# Side-chain chemistry at a loop-rich site on an FMN reductase

A site built largely from loops poses an awkward chemical problem: a binder must cover scattered nonpolar surfaces while accommodating the charges and backbone groups between them. The site considered here, on an NADPH-dependent FMN reductase from Flavobacteriaceae, was of this kind, and its partner was a helical minibinder of 79 residues.

Target sequence: MKKNIITIGGSNSKNSINKTLAEHVGGMMNDIELTKIDLNDFSMPQFSIDIENEEGFSEGVTNLNTIINKADGFIISLAEHNGSYSVAFKNALDWLSRINGKVWRNKPVLLLATSPGERGGQTVLDIALGRFPYMGATIIGSMSFPSFFENFKENDIVNTDLKLKLVELVNQFKKAL

Starting binder sequence: SLEYELIMRIAKVLPDGDEGQIMGAFDQIMRAIEASPPDGDPERLRAQVRAILQQVKPEFDEDAFEKAFQAALKLLRAR

Predicted structure:
Amino acid sequence: MKKNIITIGGSNSKNSINKTLAEHVGGMMNDIELTKIDLNDFSMPQFSIDIENEEGFSEGVTNLNTIINKADGFIISLAEHNGSYSVAFKNALDWLSRINGKVWRNKPVLLLATSPGERGGQTVLDIALGRFPYMGATIIGSMSFPSFFENFKENDIVNTDLKLKLVELVNQFKKAL
Amino acid sequence: SLEYELIMRIAKVLPDGDEGQIMGAFDQIMRAIEASPPDGDPERLRAQVRAILQQVKPEFDEDAFEKAFQAALKLLRAR
């Protein structure tokens, strides 16, 4: 009876701060199963319609899709690279959309972004907020988490205002499960 | 940690930098530190740190830069 919540950090960085944030936020909930995605575990080529037509879906794409099919909700923290998604996340998103255009399965999504800078990934967050609902996301809430290394220390959020806002968003997300 | 301090200081030098720019600069500075002897000339490290950050932002706040350099120097000396 436990809900299965998937956390995704939106890059393939070895020490992804977005993966860290998504997993920390998911860990605020009790009585759920947390499935922590590492994009590095899902090998896939750079998306091309020609590769899809000639080779189909890689094992990495298929495995990730199977995990997504079992989700009751998503906590996603996006990395911002050159004003947009990371290549790794966008590539996964493109491949997954070919299997099912409702990538997020009409499930609740808590949509975050963070970066080392003060902008906190706001640009990529805005892009995803505009697009993800058309891809099957029920956006419960969103938040940019600025200046990650200043505000997140020793596996905890040290900024009281950011923490209180995240706790409220997690409460809203949990109610929607 | 000393690495987290350096990243924070780099972010202050590059206030409009995205994750790739800030973490890329951090990685390059760490490589410069790793290639240097622990008792190396601080002015050589200063020049390296400046050149790395100037690739992203040609002009920056010098007080912010000095704090980033001092964080990098602490890392070098701690090796």
């Amino acid at each position: 009876m436990k809900k299965n919540i998937i956390t995704i950090g939106g890059s393939n960085s070895k020490n992804s701060i977005n993966k860290t944030l998504a997993e920390h936020v998911g860990g605020m909930m009790n009585d759920i199963e947390l499935t922590k995605i590492d994009l590095n575990d899902f090998s896939m080529p750079q998306f091309s319609i020609d590769i899809e037509n000639e080779e189909g879906f890689s094992e990495g794409v298929t495995n990730l899709n199977t995990i997504i099919n079992k989700a009751d909700g998503f906590i996603i923290s996006l990395a911002e690279h050159n004003g947009s998604y990371s290549v790794a996340f966008k590539n996964a998103l493109d491949w997954l959309s070919r299997i099912n255009g409702k990538v997020w399965r009409n499930k609740p999504v808590l949509l975050l972004a963070t970066s080392p800078g003060e902008r906190g990934g706001q640009t990529v967050l805005d892009i995803a907020l505009g697009r993800f609902p058309y891809m099957g996301a029920t956006i419960i809430g969103s938040m940019s988490f600025p200046s990650f290394f200043e505000n997140f220390k020793e596996n905890d959020i040290v900024n009281t205002d950011l923490k209180l806002k995240l706790v409220e968003l997690v409460n809203q997300f949990k109610k929607a499960l | 940690s000393l690495e987290y301090e350096l990243i924070m200081r780099i972010a202050k030098v590059l206030p409009d930098g995205d994750e790739g720019q800030i973490m890329g600069a951090f990685d390059q500075i760490m490589r410069a530190i790793e290639a240097s002897p622990p008792d190396g000339d601080p002015e050589r490290l200063r020049a390296q740190v400046r050149a790395i950050l100037q690739q992203v932002k040609p002009e920056f706040d010098e007080d912010a830069f000095e704090k980033a350099f001092q964080a990098a120097l602490k890392l070098l000396r701690a090796r």

All structures and effects on binding came from computational prediction, and none from laboratory measurement. Each variant was made from the baseline, meaning the best design up to that point.

## Helix 1 and positions away from the interface

The edit Y4W replaced the binder's Tyr4, which rested against target Phe149. When it was applied, predicted binding stayed about level, and the tyrosine was kept. Trp4 met Phe149 and also reached target Phe152, but the extra aromatic contact apparently added little.

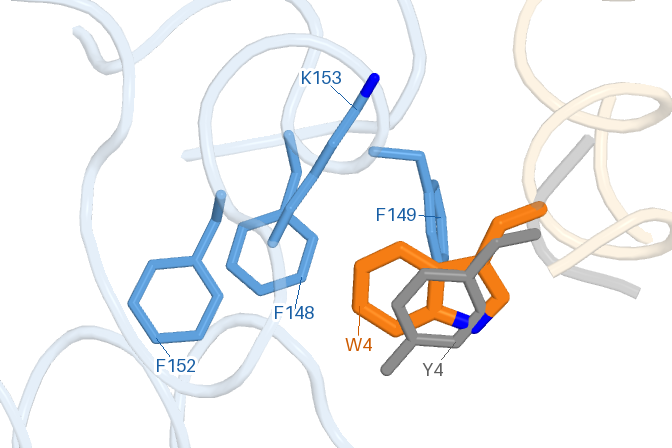
Y4W, with the old side chain in gray, the new one in orange, and target Phe148, Phe149, Phe152 and Lys153 in blue. Here and below, any dashes link polar atoms that lie close in one sampled model; some don't hold up in repeat predictions, and the text doesn't count them.

One turn along helix 1, M8I altered a methionine that lay against target Phe149 and Glu150. The sequence containing it was predicted to bind more tightly and became the baseline. Ile8 had the same partners, so the contacts alone did not explain the gain. A compact, branched side chain may have filled the space while giving up less flexibility than methionine.

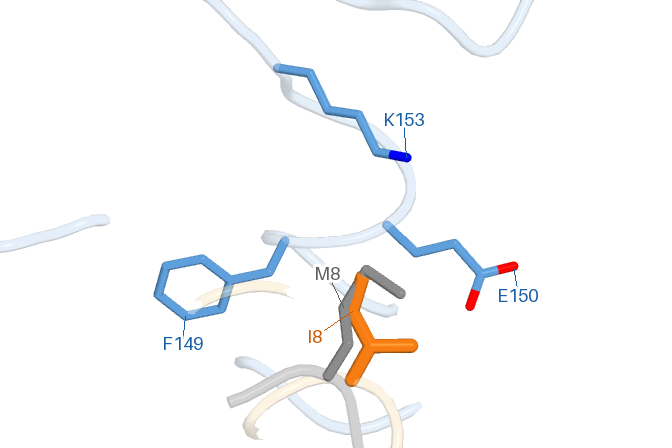
M8I beside target Phe149, Glu150 and Lys153.

E59D shortened Glu59, a binder loop residue with no persistent target contact. Computed affinity was essentially retained, and the baseline stood. Asp59 likewise found no partner, as might be expected of a charge-preserving edit away from the site.

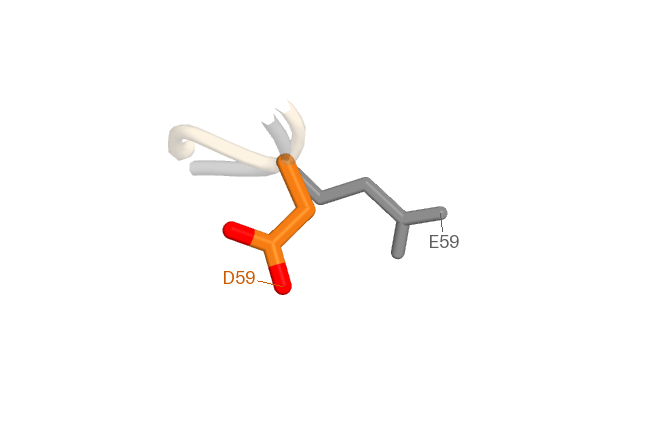
E59D, with no target residue near enough to draw.

I8Y put an aromatic ring where the binder's Ile8 met target Phe149 and Glu150. With this edit applied, predicted binding fell sharply, so isoleucine stayed. The variant could not be placed reliably on the target. A space that accepted methionine and isoleucine may have been too confined for a broad, rigid ring.

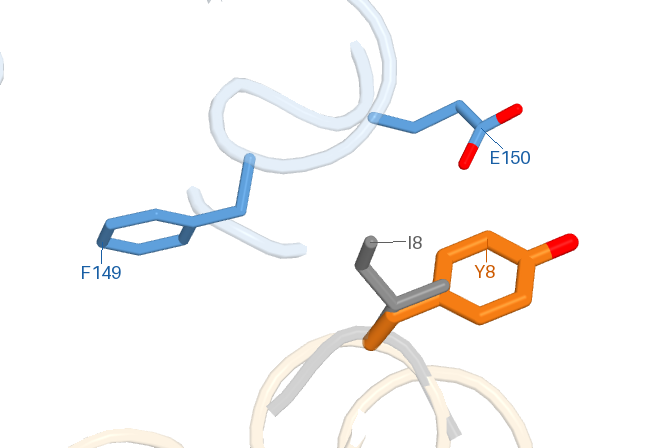
I8Y with target Phe149 and Glu150.

K74A removed a positive charge from binder helix 4, where Lys74 had no regular partner on the target. The resulting sequence was modelled to bind about as tightly as the baseline and was not adopted. Ala74 also lay outside the interface, which probably accounted for the indifference.

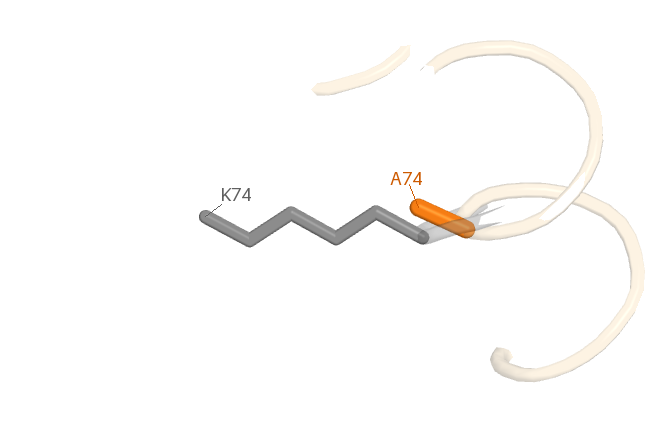
K74A, with no target residue within drawing range.

## Helix 2 and the loop leading into it

E19L exchanged the binder's Glu19, then lying against target Pro116, for a purely hydrophobic residue. Predicted affinity was greatly diminished, and the edit was discarded. No dependable bound arrangement emerged, which suggested that the glutamate supplied something beyond nonpolar contact with the proline.

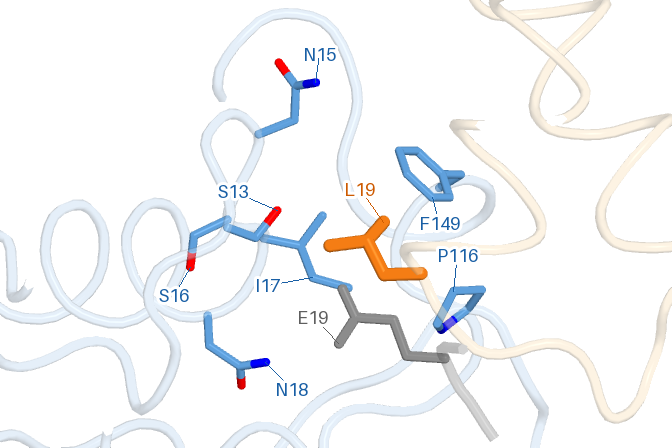
E19L among target residues including Ile17, Asn18, Pro116 and Phe149.

G20F added a large side chain to helix 2, where Gly20 had made no lasting target contact. Once it was applied, predicted binding went up, and this variant became the baseline. Phe20 settled against target His81 and Asn82. Elsewhere, binder Ile7 reached target Pro116, the backbone of binder Asp16 hydrogen-bonded to target Arg119, and binder Asp18 hydrogen-bonded to the backbone of target Gly83. The ring plausibly seated the whole binder more closely, and replacing glycine may also have steadied the helix.

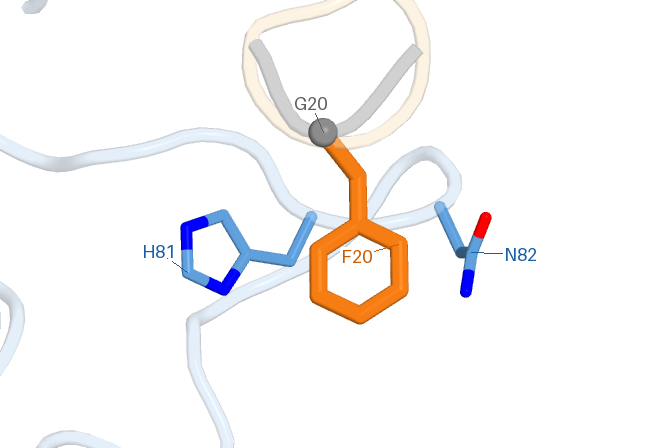
G20F next to target His81 and Asn82.

P15K+E19K introduced two lysines. In the baseline, the binder's loop residue Pro15 grazed target Arg119. Binder Glu19 now lay against target His81 and Pro116, hydrogen-bonded to His81, and shared a backbone-to-backbone hydrogen bond with target Glu80. The sequence containing both edits was predicted to bind far more loosely and was dropped. Its placement on the target was uncertain. Charge reversal at position 19, a cation near Arg119 or a more flexible loop could each have contributed.

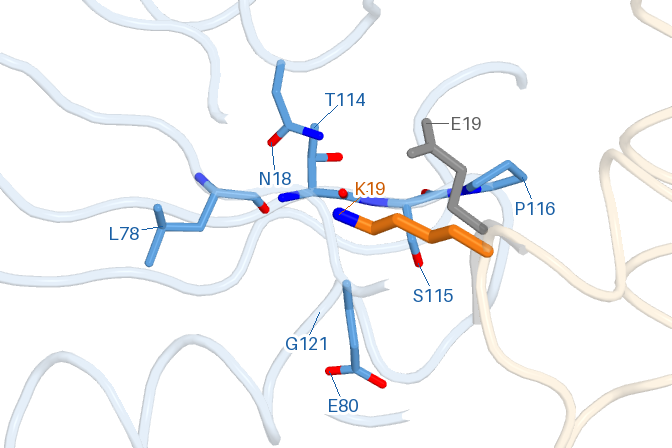
E19K, with the variant overlaid on the earlier design's pose, near target residues including Asn18, Glu80, Ser115 and Pro116.

D18A+F20L trimmed two binder side chains. Asp18 had touched target Glu80 and His81 and hydrogen-bonded to the backbone of Asn82 and Gly83, while Phe20 covered His81 and Asn82. Computed affinity was much reduced, leaving the baseline in place. Ala18 only brushed Glu80, and Leu20 kept His81 alone. Binder Met23 gained contact with target Phe149, but binder Ile7 left Pro116, and the backbone hydrogen bonds from binder Asp16 and Glu19 to target Arg119 and Glu80 were lost. The interface seemed to have shifted, although neither edit could be singled out.

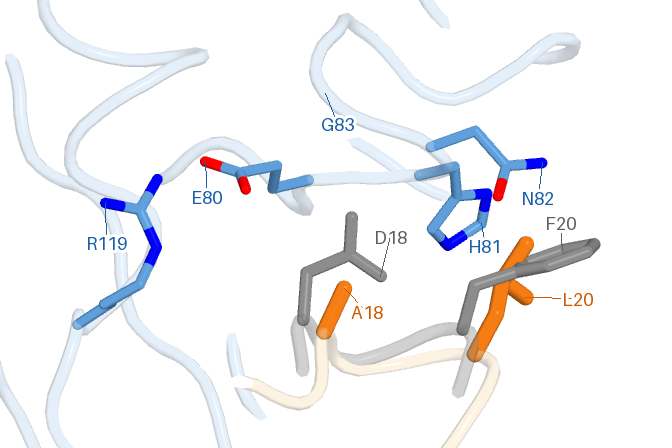
D18A+F20L with target Glu80, His81, Asn82, Gly83 and Arg119.

E19Q put a neutral amide of similar size in place of binder Glu19, which engaged target Glu80, His81 and Pro116. When it was applied, predicted binding went down, and glutamate was retained. Gln19 still touched Pro116 but traded its other partners for contact with target Ile17 and a hydrogen bond to target Asn18. The carboxylate therefore appeared to help hold this residue by His81, with glutamine a less disruptive substitute than leucine.

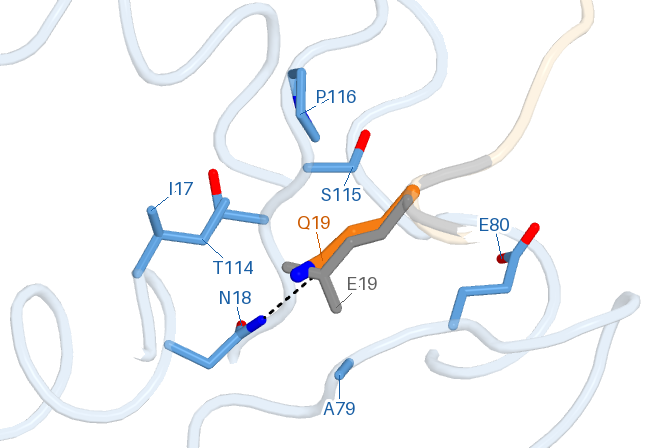
E19Q amid target residues including Ile17, Asn18, Glu80 and Pro116.

## The surface facing target Pro116 and Phe149

I22H placed an imidazole on helix 2, where Ile22 leaned on target Pro116. The sequence containing it was predicted to bind much more weakly and was set aside. No reliable complex was available to inspect, but a flat, polar ring was probably a poor replacement for aliphatic contact with proline.

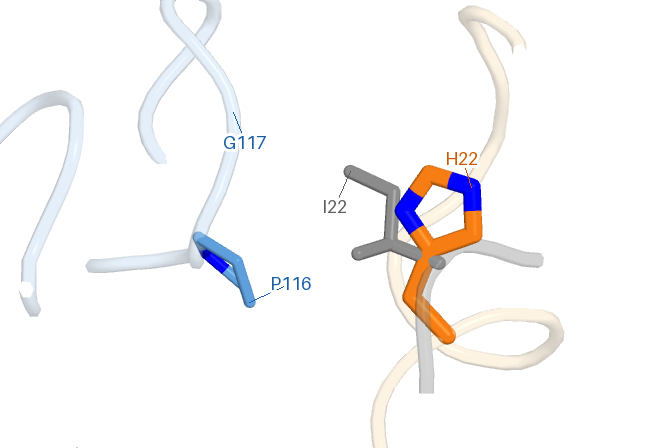
I22H beside target Pro116 and Gly117.

Y4E+F60L changed binder Tyr4, which contacted target Phe149, and binder Phe60, a loop residue without a stable target contact. Predicted affinity improved over the baseline, and both edits were carried forward. Glu4 still lay against Phe149, presumably through its methylene groups, while Leu60 remained off the interface. These contacts did not explain the gain or show which edit produced it. Together with Y4W, however, the result suggested that position 4 was tolerant and needed no aromatic ring.

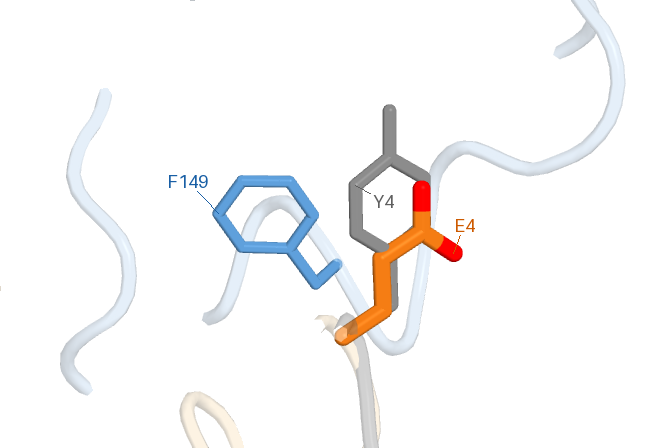
Y4E with target Phe149.

A11W enlarged Ala11 on helix 1, which lightly touched target Pro116 and Gly117. With tryptophan introduced, predicted binding dropped steeply, and alanine was kept. The binder had no well-defined position on the target, possibly because an indole could not fit where the helix passed so near the target loop.

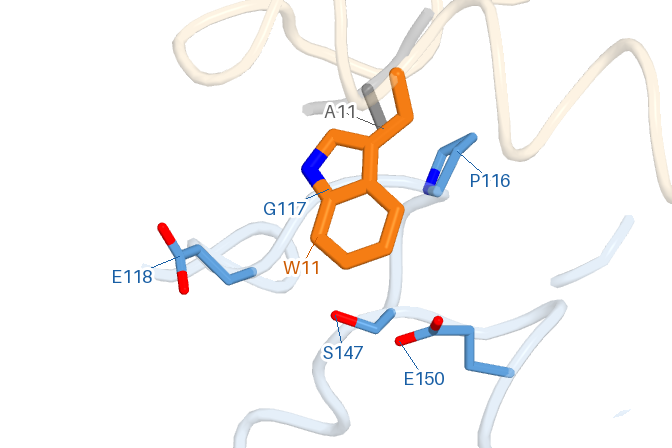
A11W near target Pro116, Gly117, Glu118, Ser147 and Glu150.

## Charged side chains at the interface

K12A+E19Y replaced binder Lys12, which formed a salt bridge with target Glu150, and binder Glu19, the partner of target Glu80, His81 and Pro116. This sequence was modelled to bind far less tightly and was not kept. Ala12 had no sustained target contact, Tyr19 lay against target Ile17 and Pro116, and binder Gln21 lost its hydrogen bond to target Asn82. The move toward Ile17 recalled E19Q, but its cost could not be separated from that of the missing salt bridge.

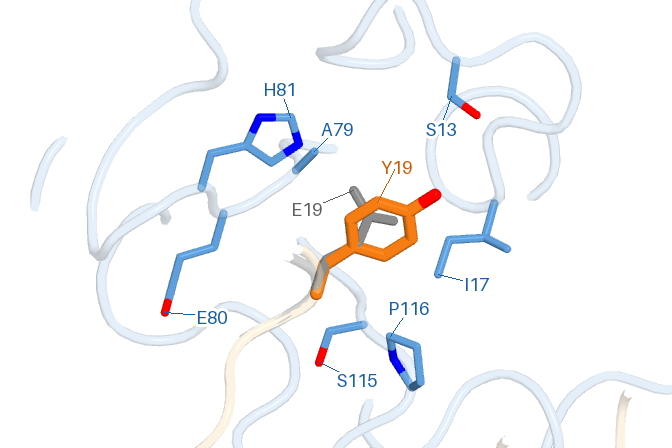
E19Y among target residues including Ile17, Glu80, His81 and Pro116.

D18N neutralized binder Asp18, which sat against target His81 and the similarly charged Glu80 while hydrogen-bonding to the backbone of Asn82 and Gly83. Predicted affinity was severely diminished, so aspartate remained. The new asparagine only skimmed Glu80 and Asn82. Binder Glu19 lost its hydrogen bonds to Glu80 and His81, and binder Ile7 parted from target Pro116. A carboxylate can accept hydrogen bonds from backbone amides through both oxygens, and this advantage probably outweighed the repulsion from Glu80.

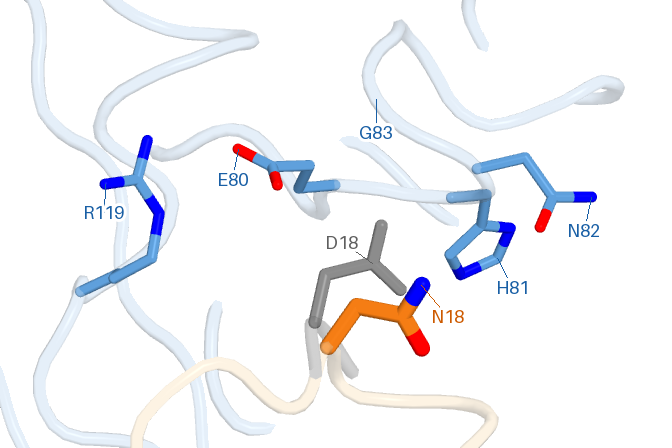
D18N beside target Glu80, His81, Asn82, Gly83 and Arg119.

## The interface as a whole

The best design combined Y4E+M8I+G20F+F60L. It was predicted to bind far better than the starting design, and its interface was modelled with confidence.

Final binder sequence: SLEEELIIRIAKVLPDGDEFQIMGAFDQIMRAIEASPPDGDPERLRAQVRAILQQVKPELDEDAFEKAFQAALKLLRAR

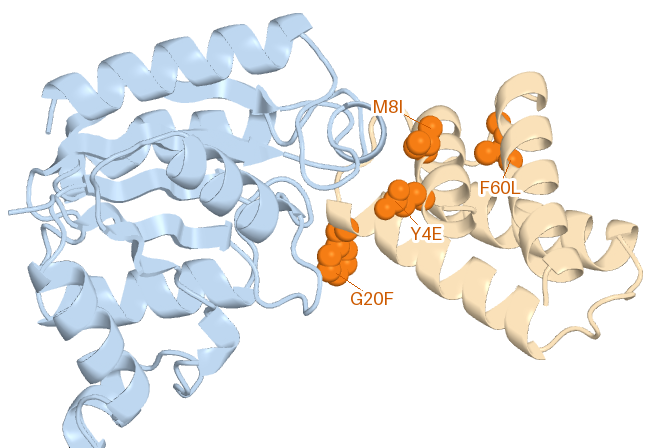
The final complex, with the target in pale blue, the binder in pale orange, and side chains that differ from the start as orange spheres.

Against the target loop from Glu80 to Gly83, the predictions favored a binder with Asp18, Glu19 and Phe20, accompanied by a hydrogen bond from Gln21. Both acids were preferred even to their amides, despite the target's negative charge nearby, and phenylalanine was preferred to glycine at position 20.

Against target Pro116, Phe149 and Glu150, they favored compact nonpolar side chains: isoleucine at binder positions 8 and 22 and a small residue at 11. Binder Ile7, Met23 and the salt-bridging Lys12 completed this face, although none was edited alone. Binder positions 4, 59 and 74 tolerated the changes tried. The predictions argued against bulky aromatics at 8 or 11, a polar ring at 22, and removal of the carboxylate at either 18 or 19.